# A nanobody against a Kouleothrix monooxygenase

A proline sits in the middle of this site on the antibiotic biosynthesis monooxygenase from Kouleothrix sp. It lies in a helical stretch, with no charge and no backbone NH to offer a partner, and an arginine-rich segment follows close behind. The binder is a nanobody of 121 residues. Every structure and outcome described here is computed, and none is measured.

Target sequence: MIALTVSIEVLPEHIDAFIAATLANAHGARSEPGNLRFDVLRAEDNPQHFTLYEVYASAEALAAHRETPHYQRWLADVTPWMARPRTRVISQLLFFGDAAIH

Starting nanobody: QVQLVESGGGLVQAGGSLRLSCAASGFTSRILAYHWYRQAPGKEREWVAAINTGRDSAHYADSVKGRFTISRDNAKNTVYLQMNSLKPEDTAVYYCNVRTEDPEGDQSSYWGQGTQVTVSA

Predicted structure:
Amino acid sequence: MIALTVSIEVLPEHIDAFIAATLANAHGARSEPGNLRFDVLRAEDNPQHFTLYEVYASAEALAAHRETPHYQRWLADVTPWMARPRTRVISQLLFFGDAAIH
Amino acid sequence: QVQLVESGGGLVQAGGSLRLSCAASGFTSRILAYHWYRQAPGKEREWVAAINTGRDSAHYADSVKGRFTISRDNAKNTVYLQMNSLKPEDTAVYYCNVRTEDPEGDQSSYWGQGTQVTVSA
Repeated sequence: MIALTVSIEVLPEHIDAFIAATLANAHGARSEPGNLRFDVLRAEDNPQHFTLYEVYASAEALAAHRETPHYQRWLADVTPWMARPRTRVISQLLFFGDAAIH
Repeated sequence: QVQLVESGGGLVQAGGSLRLSCAASGFTSRILAYHWYRQAPGKEREWVAAINTGRDSAHYADSVKGRFTISRDNAKNTVYLQMNSLKPEDTAVYYCNVRTEDPEGDQSSYWGQGTQVTVSA
């Protein structure tokens, strides 16, 4: 299992549109057989800063995610709204704390 | 080699028009979007407009909406900024910025040299 942490700064004029597009991508990602988690986080002390926390079964599952129509639509829509290029950190999962949250 | 060549700046009277161009060449990663930024003397650089390469969806800062139009020519890898109804407050160096993504999903940003726009009262 691998984790992906994505940091995004969004232009202030586009925050609502960014949220809507990103939630649509998150729902699409959760339907992928190789996606185990997709969290969308907004920083409270910087409302333009977002974090995506994603978990995939493998590197191949992450590569498959990037080929989906919902990811490609998200990428095309949101890239103009980013203040700078997003950053990504790929991590080894040392502990997976999700047993199911209801 | 990656190159961004900006042109079309100059001196114009208030109410006039200018068209900026930015020609992109030498890119091996996929271009996702073009941005225009501007920086007036003594001010921080500010975002002006953006266009994505997939749908040609255009986006504008509130200060330029209705006056500026961003467009591109896909065959020439060139982005344009049509600036109408220019105001002295639009006086700045205008920068082209290109956003790319490599096959690993990592993004990069490239800047042009800038072109001066001066709007006289």

Numbering runs sequentially along each chain, without an antibody scheme. The proline is the target's P80, and the nanobody surrounds it with A33, H35, A50, N52 and H59. All substitutions are in the nanobody. Each mutant is compared with the baseline, the best design so far, which is initially the starting sequence.

## CDR3 and the rim of the site

R99W+S108I is expected to reduce affinity. In the baseline, R99 of CDR3 lies against the target's T79, R84 and P85 and hydrogen-bonds to the backbone of M82 and A83, while S108 only grazes P85. Tryptophan probably cannot reproduce arginine's reach and bonding pattern, but the mutant has no reliable predicted pose, and either change could contribute.

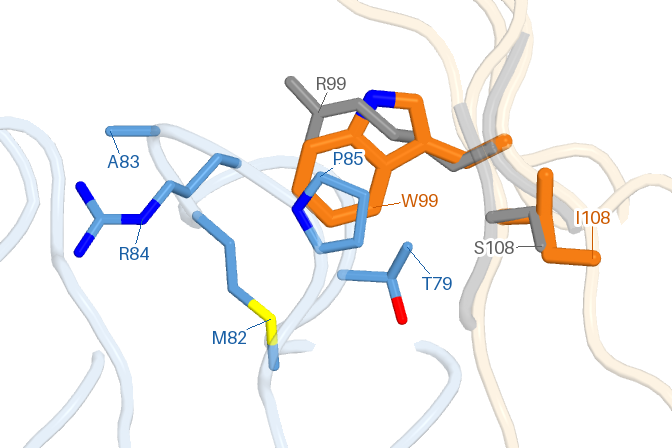
R99W+S108I beside target T79, M82, A83, R84 and P85, with old side chains gray, new ones orange and target residues blue. Here and below, any dashes link polar atoms that lie close in one sampled model; the text goes by what most predictions agree on, which may be fewer bonds.

R30H+R55K underperforms in silico. R30 in CDR1 hydrogen-bonds to the target's Q72, and R55 in CDR2 forms a salt bridge with D77 while sitting near the like-charged R73. Histidine is shorter than arginine, and lysine keeps the charge with fewer donor groups. Without a dependable model of the complex, neither can be singled out.

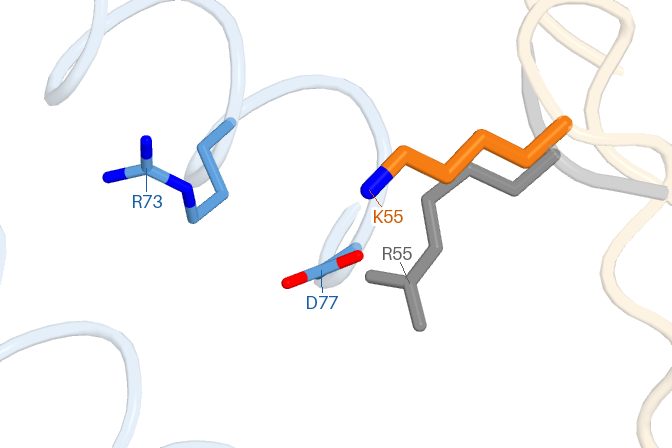
R55K with target R73 and D77.

The pair I51T+Q107V is predicted to be damaging. I51 in CDR2 hardly reaches the target's P80, whereas Q107 in CDR3 rests on P85 and R86 and hydrogen-bonds to the R86 backbone. Valine has no polar side chain for such a bond, a plausible cost, although the mutant's placement is uncertain and I51T may also matter.

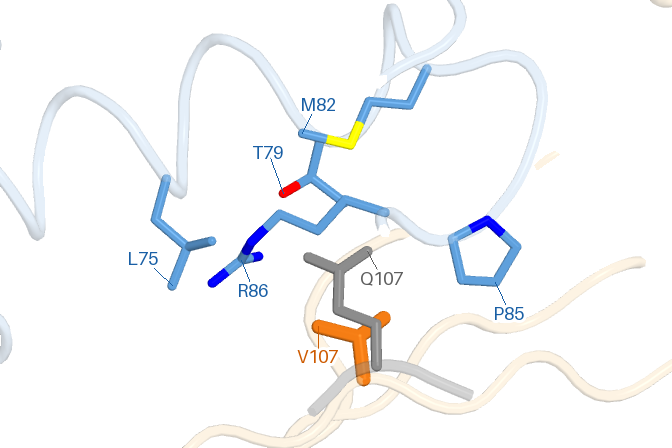
Q107V among target L75, T79, M82, P85 and R86.

E101D, on its own, is expected to lower affinity. This CDR3 glutamate touches the target's L75 and forms a salt bridge with R86. Aspartate keeps the charge but is one methylene shorter, and no convincing pose emerges, suggesting that reach matters as well as charge.

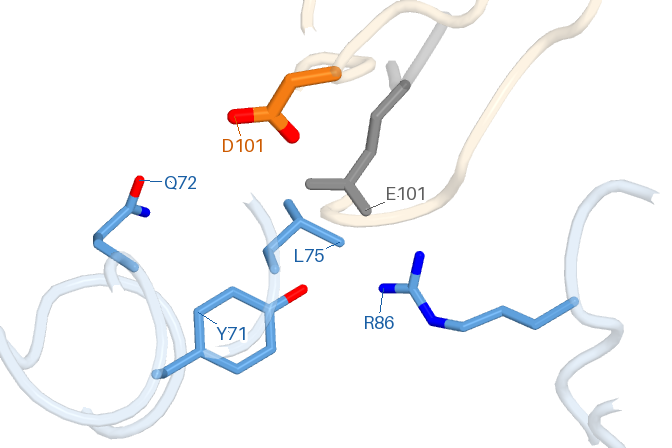
E101D near target Y71, Q72, L75 and R86.

D106L+S108Y underperforms in silico. Leucine removes the CDR3 carboxylate that pairs with the target's R88, and tyrosine puts a large ring where serine only brushed P85. The complex is not reliably modelled, so lost charge and added bulk are both possible causes.

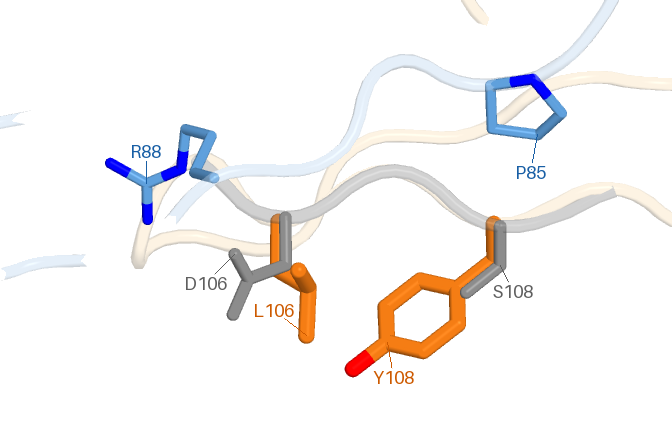
D106L+S108Y with target P85 and R88.

For L32F+R55S, the prediction is reduced affinity. L32 in CDR1 nestles against the target's L75 and T79, where a rigid phenyl ring may fit less well. Serine at 55 cannot keep the salt bridge to D77. No trustworthy pose is available to separate these effects.

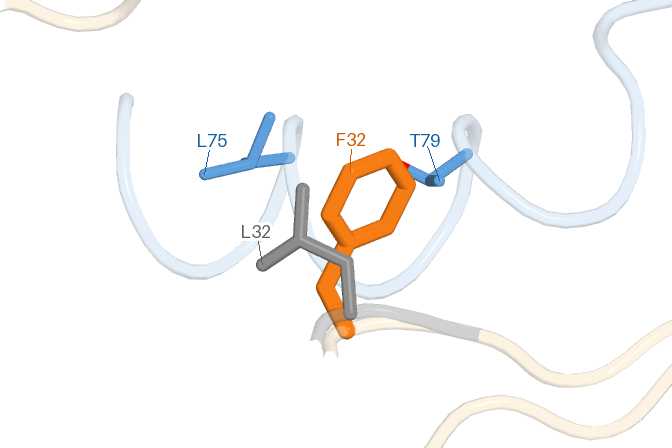
L32F beside target L75 and T79.

R30S+E101L is predicted to be damaging. Serine is probably too short for the bond R30 makes to the target's Q72. Leucine at 101 could in principle touch L75, but it offers R86 no countercharge. These remain inferences, since the mutant has no well-defined placement, and the starting design is still the baseline.

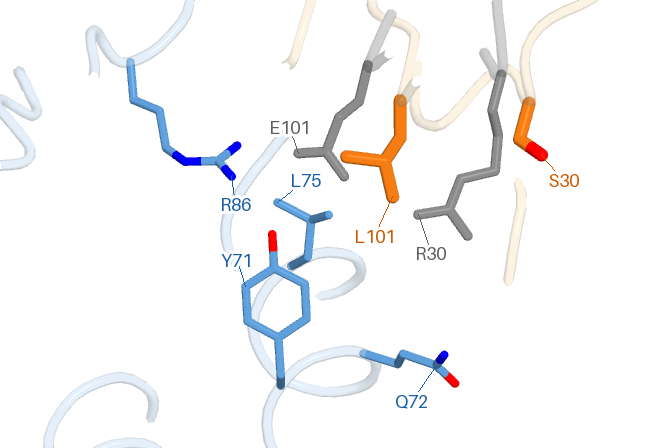
R30S+E101L with target Y71, Q72, L75 and R86.

## Around the proline

N52D+D56G is expected to enhance affinity, and it becomes the baseline. Both positions lie in CDR2. D52 still leans on the target's P80 but loses asparagine's hydrogen bond to the A76 backbone, while position 56 makes no lasting target contact before or after. The contacts do not explain the gain; glycine may let the loop adopt a more comfortable shape.

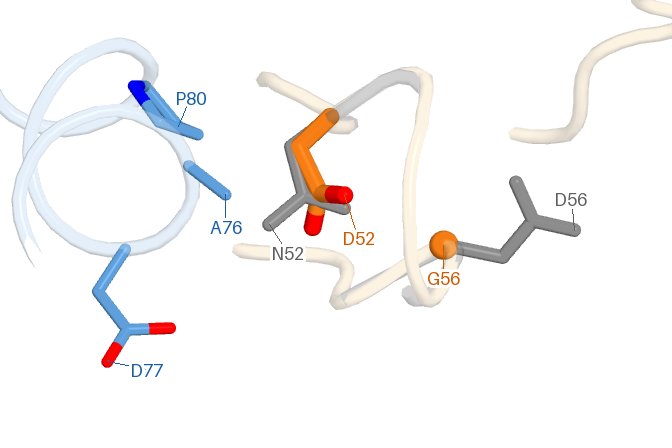
N52D+D56G with target A76, D77 and P80.

With H35N, the design underperforms badly in silico. The CDR1 histidine presses against the target's P80, and with asparagine the complex no longer has a credible pose. A flat ring is a good partner for proline, and the smaller amide probably cannot provide the same surface.

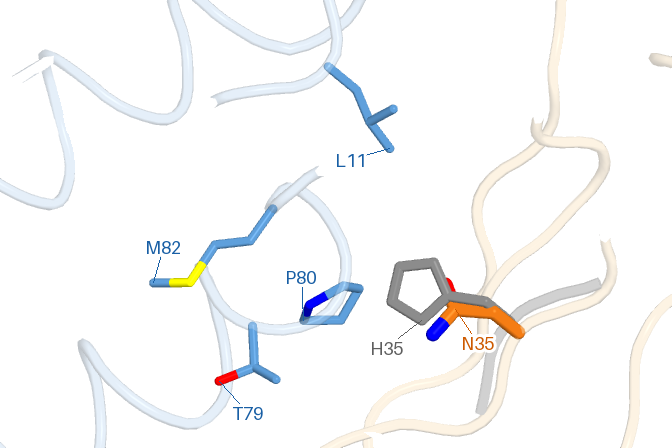
H35N near target L11, T79, P80 and M82.

## Along the arginine-rich segment

D106G is expected to reduce affinity sharply. It deletes the side chain that forms the salt bridge to the target's R88, and no reliable pose remains. Glycine may also loosen CDR3, but the missing carboxylate is the feature shared with the earlier D106L mutant.

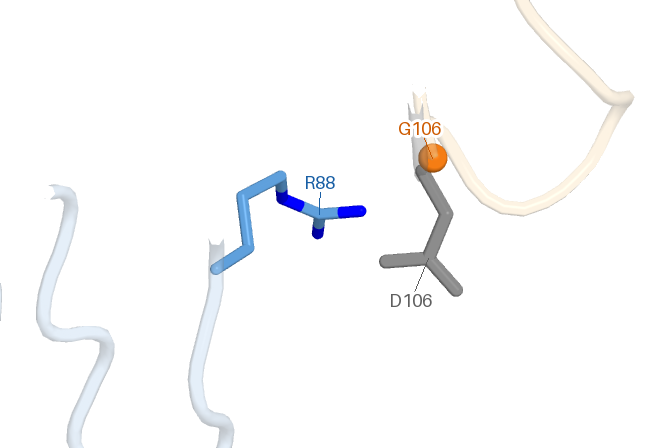
D106G with target R88.

A58G+S109Q outperforms in silico and is carried forward as the baseline. Position 58 in CDR2 has no persistent target contact in either form. Q109 in CDR3 rests on the target's P85, as serine did, and the backbone of G105 loses its hydrogen bond to R88. Glutamine may cover P85 more fully, but the contacts offer no clear explanation, and neither substitution is tested alone.

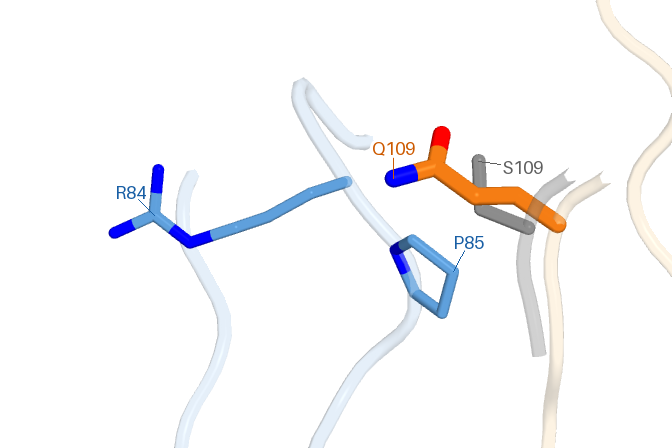
S109Q beside target R84 and P85.

G105L is predicted to be severely damaging. G105 in CDR3 hydrogen-bonds through its backbone to the target's R86. Glycine allows close approach and backbone angles that leucine disfavors, either of which could explain why this mutant cannot be placed with confidence.

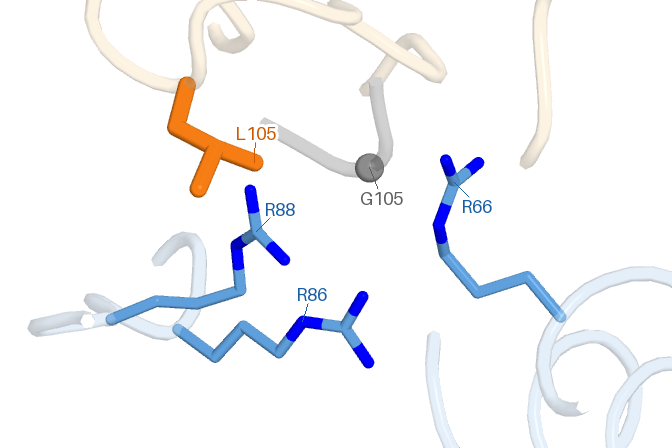
G105L among target R66, R86 and R88.

A large drop in affinity is expected for Q107F. The glutamine lies along the target's R86 and bonds to its backbone, whereas the phenylalanine mutant yields no dependable pose. Like valine before it, phenylalanine lacks the amide, suggesting that hydrophobic surface is no replacement for polar bonding here.

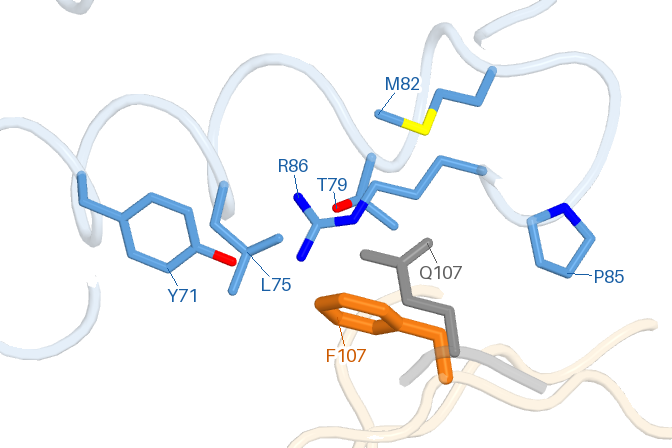
Q107F with target Y71, L75, T79, M82, P85 and R86.

I51V+R99I falls far below the baseline in silico. V51 skims the target's P80 just as isoleucine did. I99 still touches T79 and P85 but loses the R84 contact and the hydrogen bonds to the M82 and A83 backbone. Elsewhere, the nanobody's G105 regains its bond to R88 and its R30 loses the bond to Q72. The missing arginine is the likelier cause, though it is not isolated.

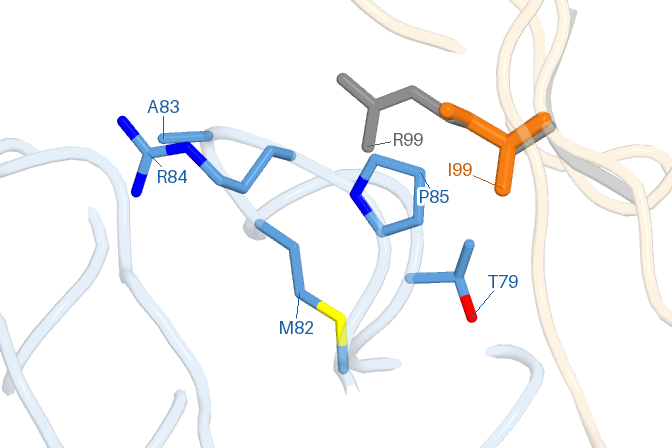
R99I with target T79, M82, A83, R84 and P85.

E104D is predicted to be tolerated, performing about as well as the baseline, which stays in place. E104 in CDR3 bonds to the target's R66 and R88 through its backbone, and D104 keeps only the link to R88. Side-chain length probably matters little where the main chain does the bonding, in contrast to position 101.

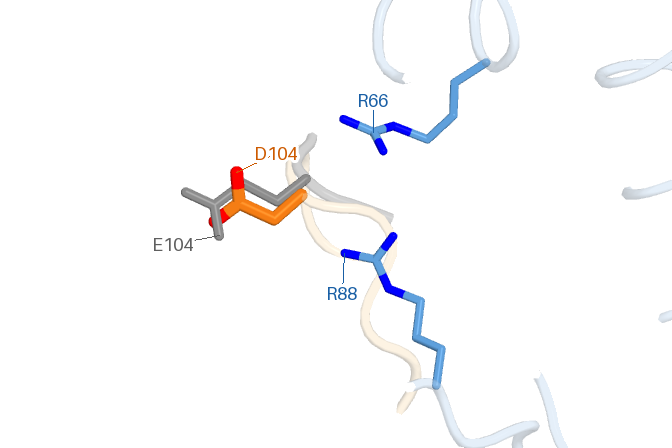
E104D near target R66 and R88.

## The helical face

L32N is expected to reduce affinity greatly. It puts a polar amide where leucine meets the target's L75 and T79, and the modelled complex becomes unreliable. Together with the earlier phenylalanine mutant, this suggests that the patch suits a medium-sized aliphatic side chain.

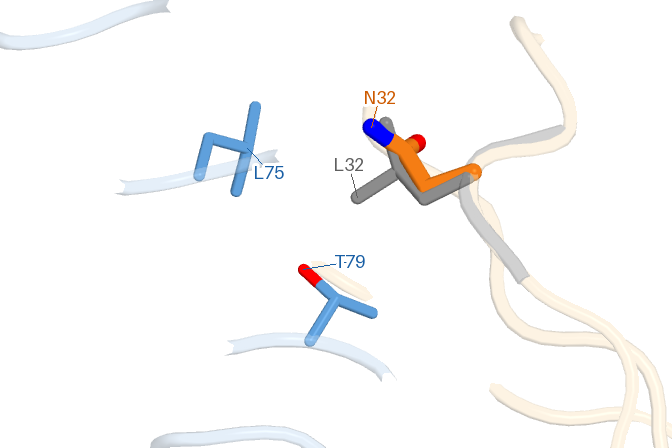
L32N beside target L75 and T79.

D52N is predicted to be advantageous and becomes the baseline. The restored asparagine again hydrogen-bonds to the target's A76 backbone and sits against A76 and P80, although the nanobody's R55 loses its salt bridge to D77. An amide can donate to a backbone carbonyl, which a charged aspartate cannot. This suggests that the earlier gain from N52D+D56G came from the glycine, despite the aspartate.

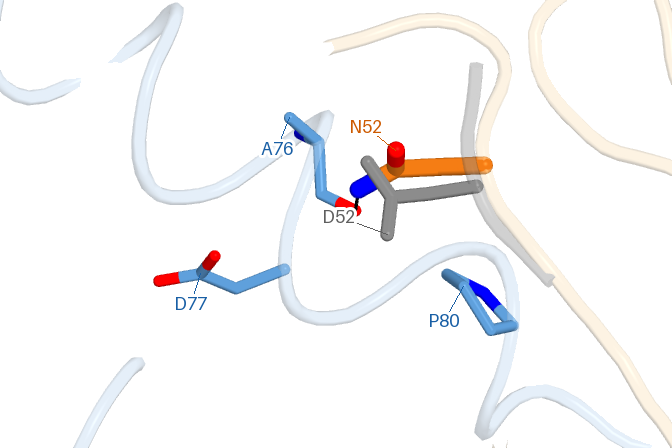
D52N with target A76, D77 and P80.

## CDR3 against the loop and strand

R99N+D106Q is predicted to be highly damaging. Asparagine is probably too short to reach the target's M82 and A83 backbone as arginine does, and glutamine has no negative charge for R88. Polarity alone seems insufficient, though with no secure pose the loss cannot be divided between them.

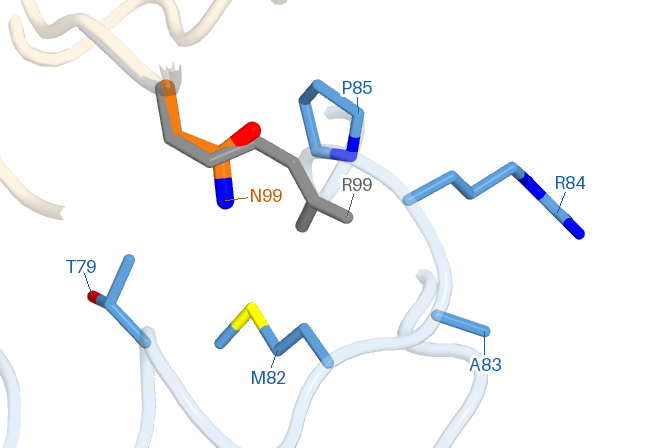
R99N with target T79, M82, A83, R84 and P85.

D106S+Q107I underperforms by a wide margin in silico. Serine gives up the salt bridge to the target's R88, and isoleucine lacks the amide of the residue that bonds to the R86 backbone. The mutant's pose is uncertain, but the outcome agrees with the single substitutions at both positions.

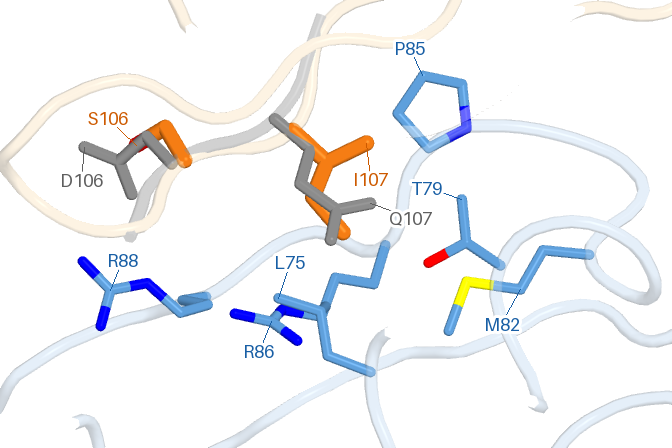
D106S+Q107I among target L75, T79, M82, P85, R86 and R88.

## What this target asks of a binder

The best design overall carries D56G+A58G+S109Q, with position 52 back at its original asparagine. It far outperforms the starting nanobody in silico, and its interface is predicted with confidence.

Final nanobody: QVQLVESGGGLVQAGGSLRLSCAASGFTSRILAYHWYRQAPGKEREWVAAINTGRGSGHYADSVKGRFTISRDNAKNTVYLQMNSLKPEDTAVYYCNVRTEDPEGDQSQYWGQGTQVTVSA

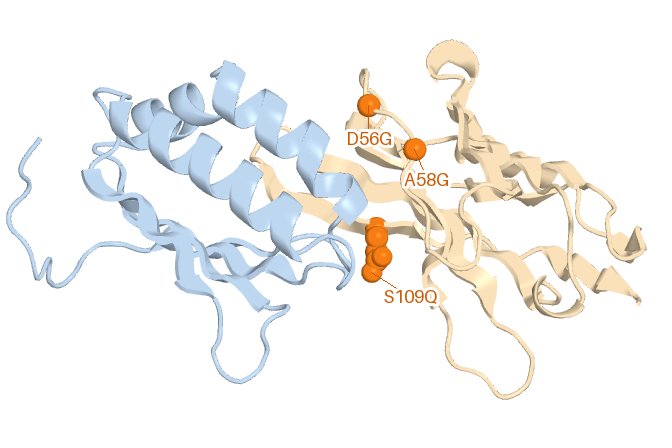
The final complex, with the target pale blue, the nanobody pale orange and side chains that differ from the start as orange spheres.

On the helical face, the predictions favor a histidine ring at nanobody position 35 against the target's P80, an aliphatic L32 against L75 and T79, and a neutral N52 bonding to the A76 backbone. The nanobody's H59 and framework residues Y37 and W47 also meet the target, but are never varied.

Along the arginine-rich segment, they favor a precisely fitted, polar CDR3. That means the long donor R99 for the target's M82 and A83 backbone, a full-length E101 for R86, an acidic D106 for R88, a glycine at 105 and an amide at 107. Position 104 accepts either acidic residue.

The predictions argue against trading these polar groups for hydrophobic bulk, shortening E101, or making position 32 polar. The retained changes lie at the periphery: glycines at CDR2 positions with no steady target contact, and a glutamine beside the target's P85.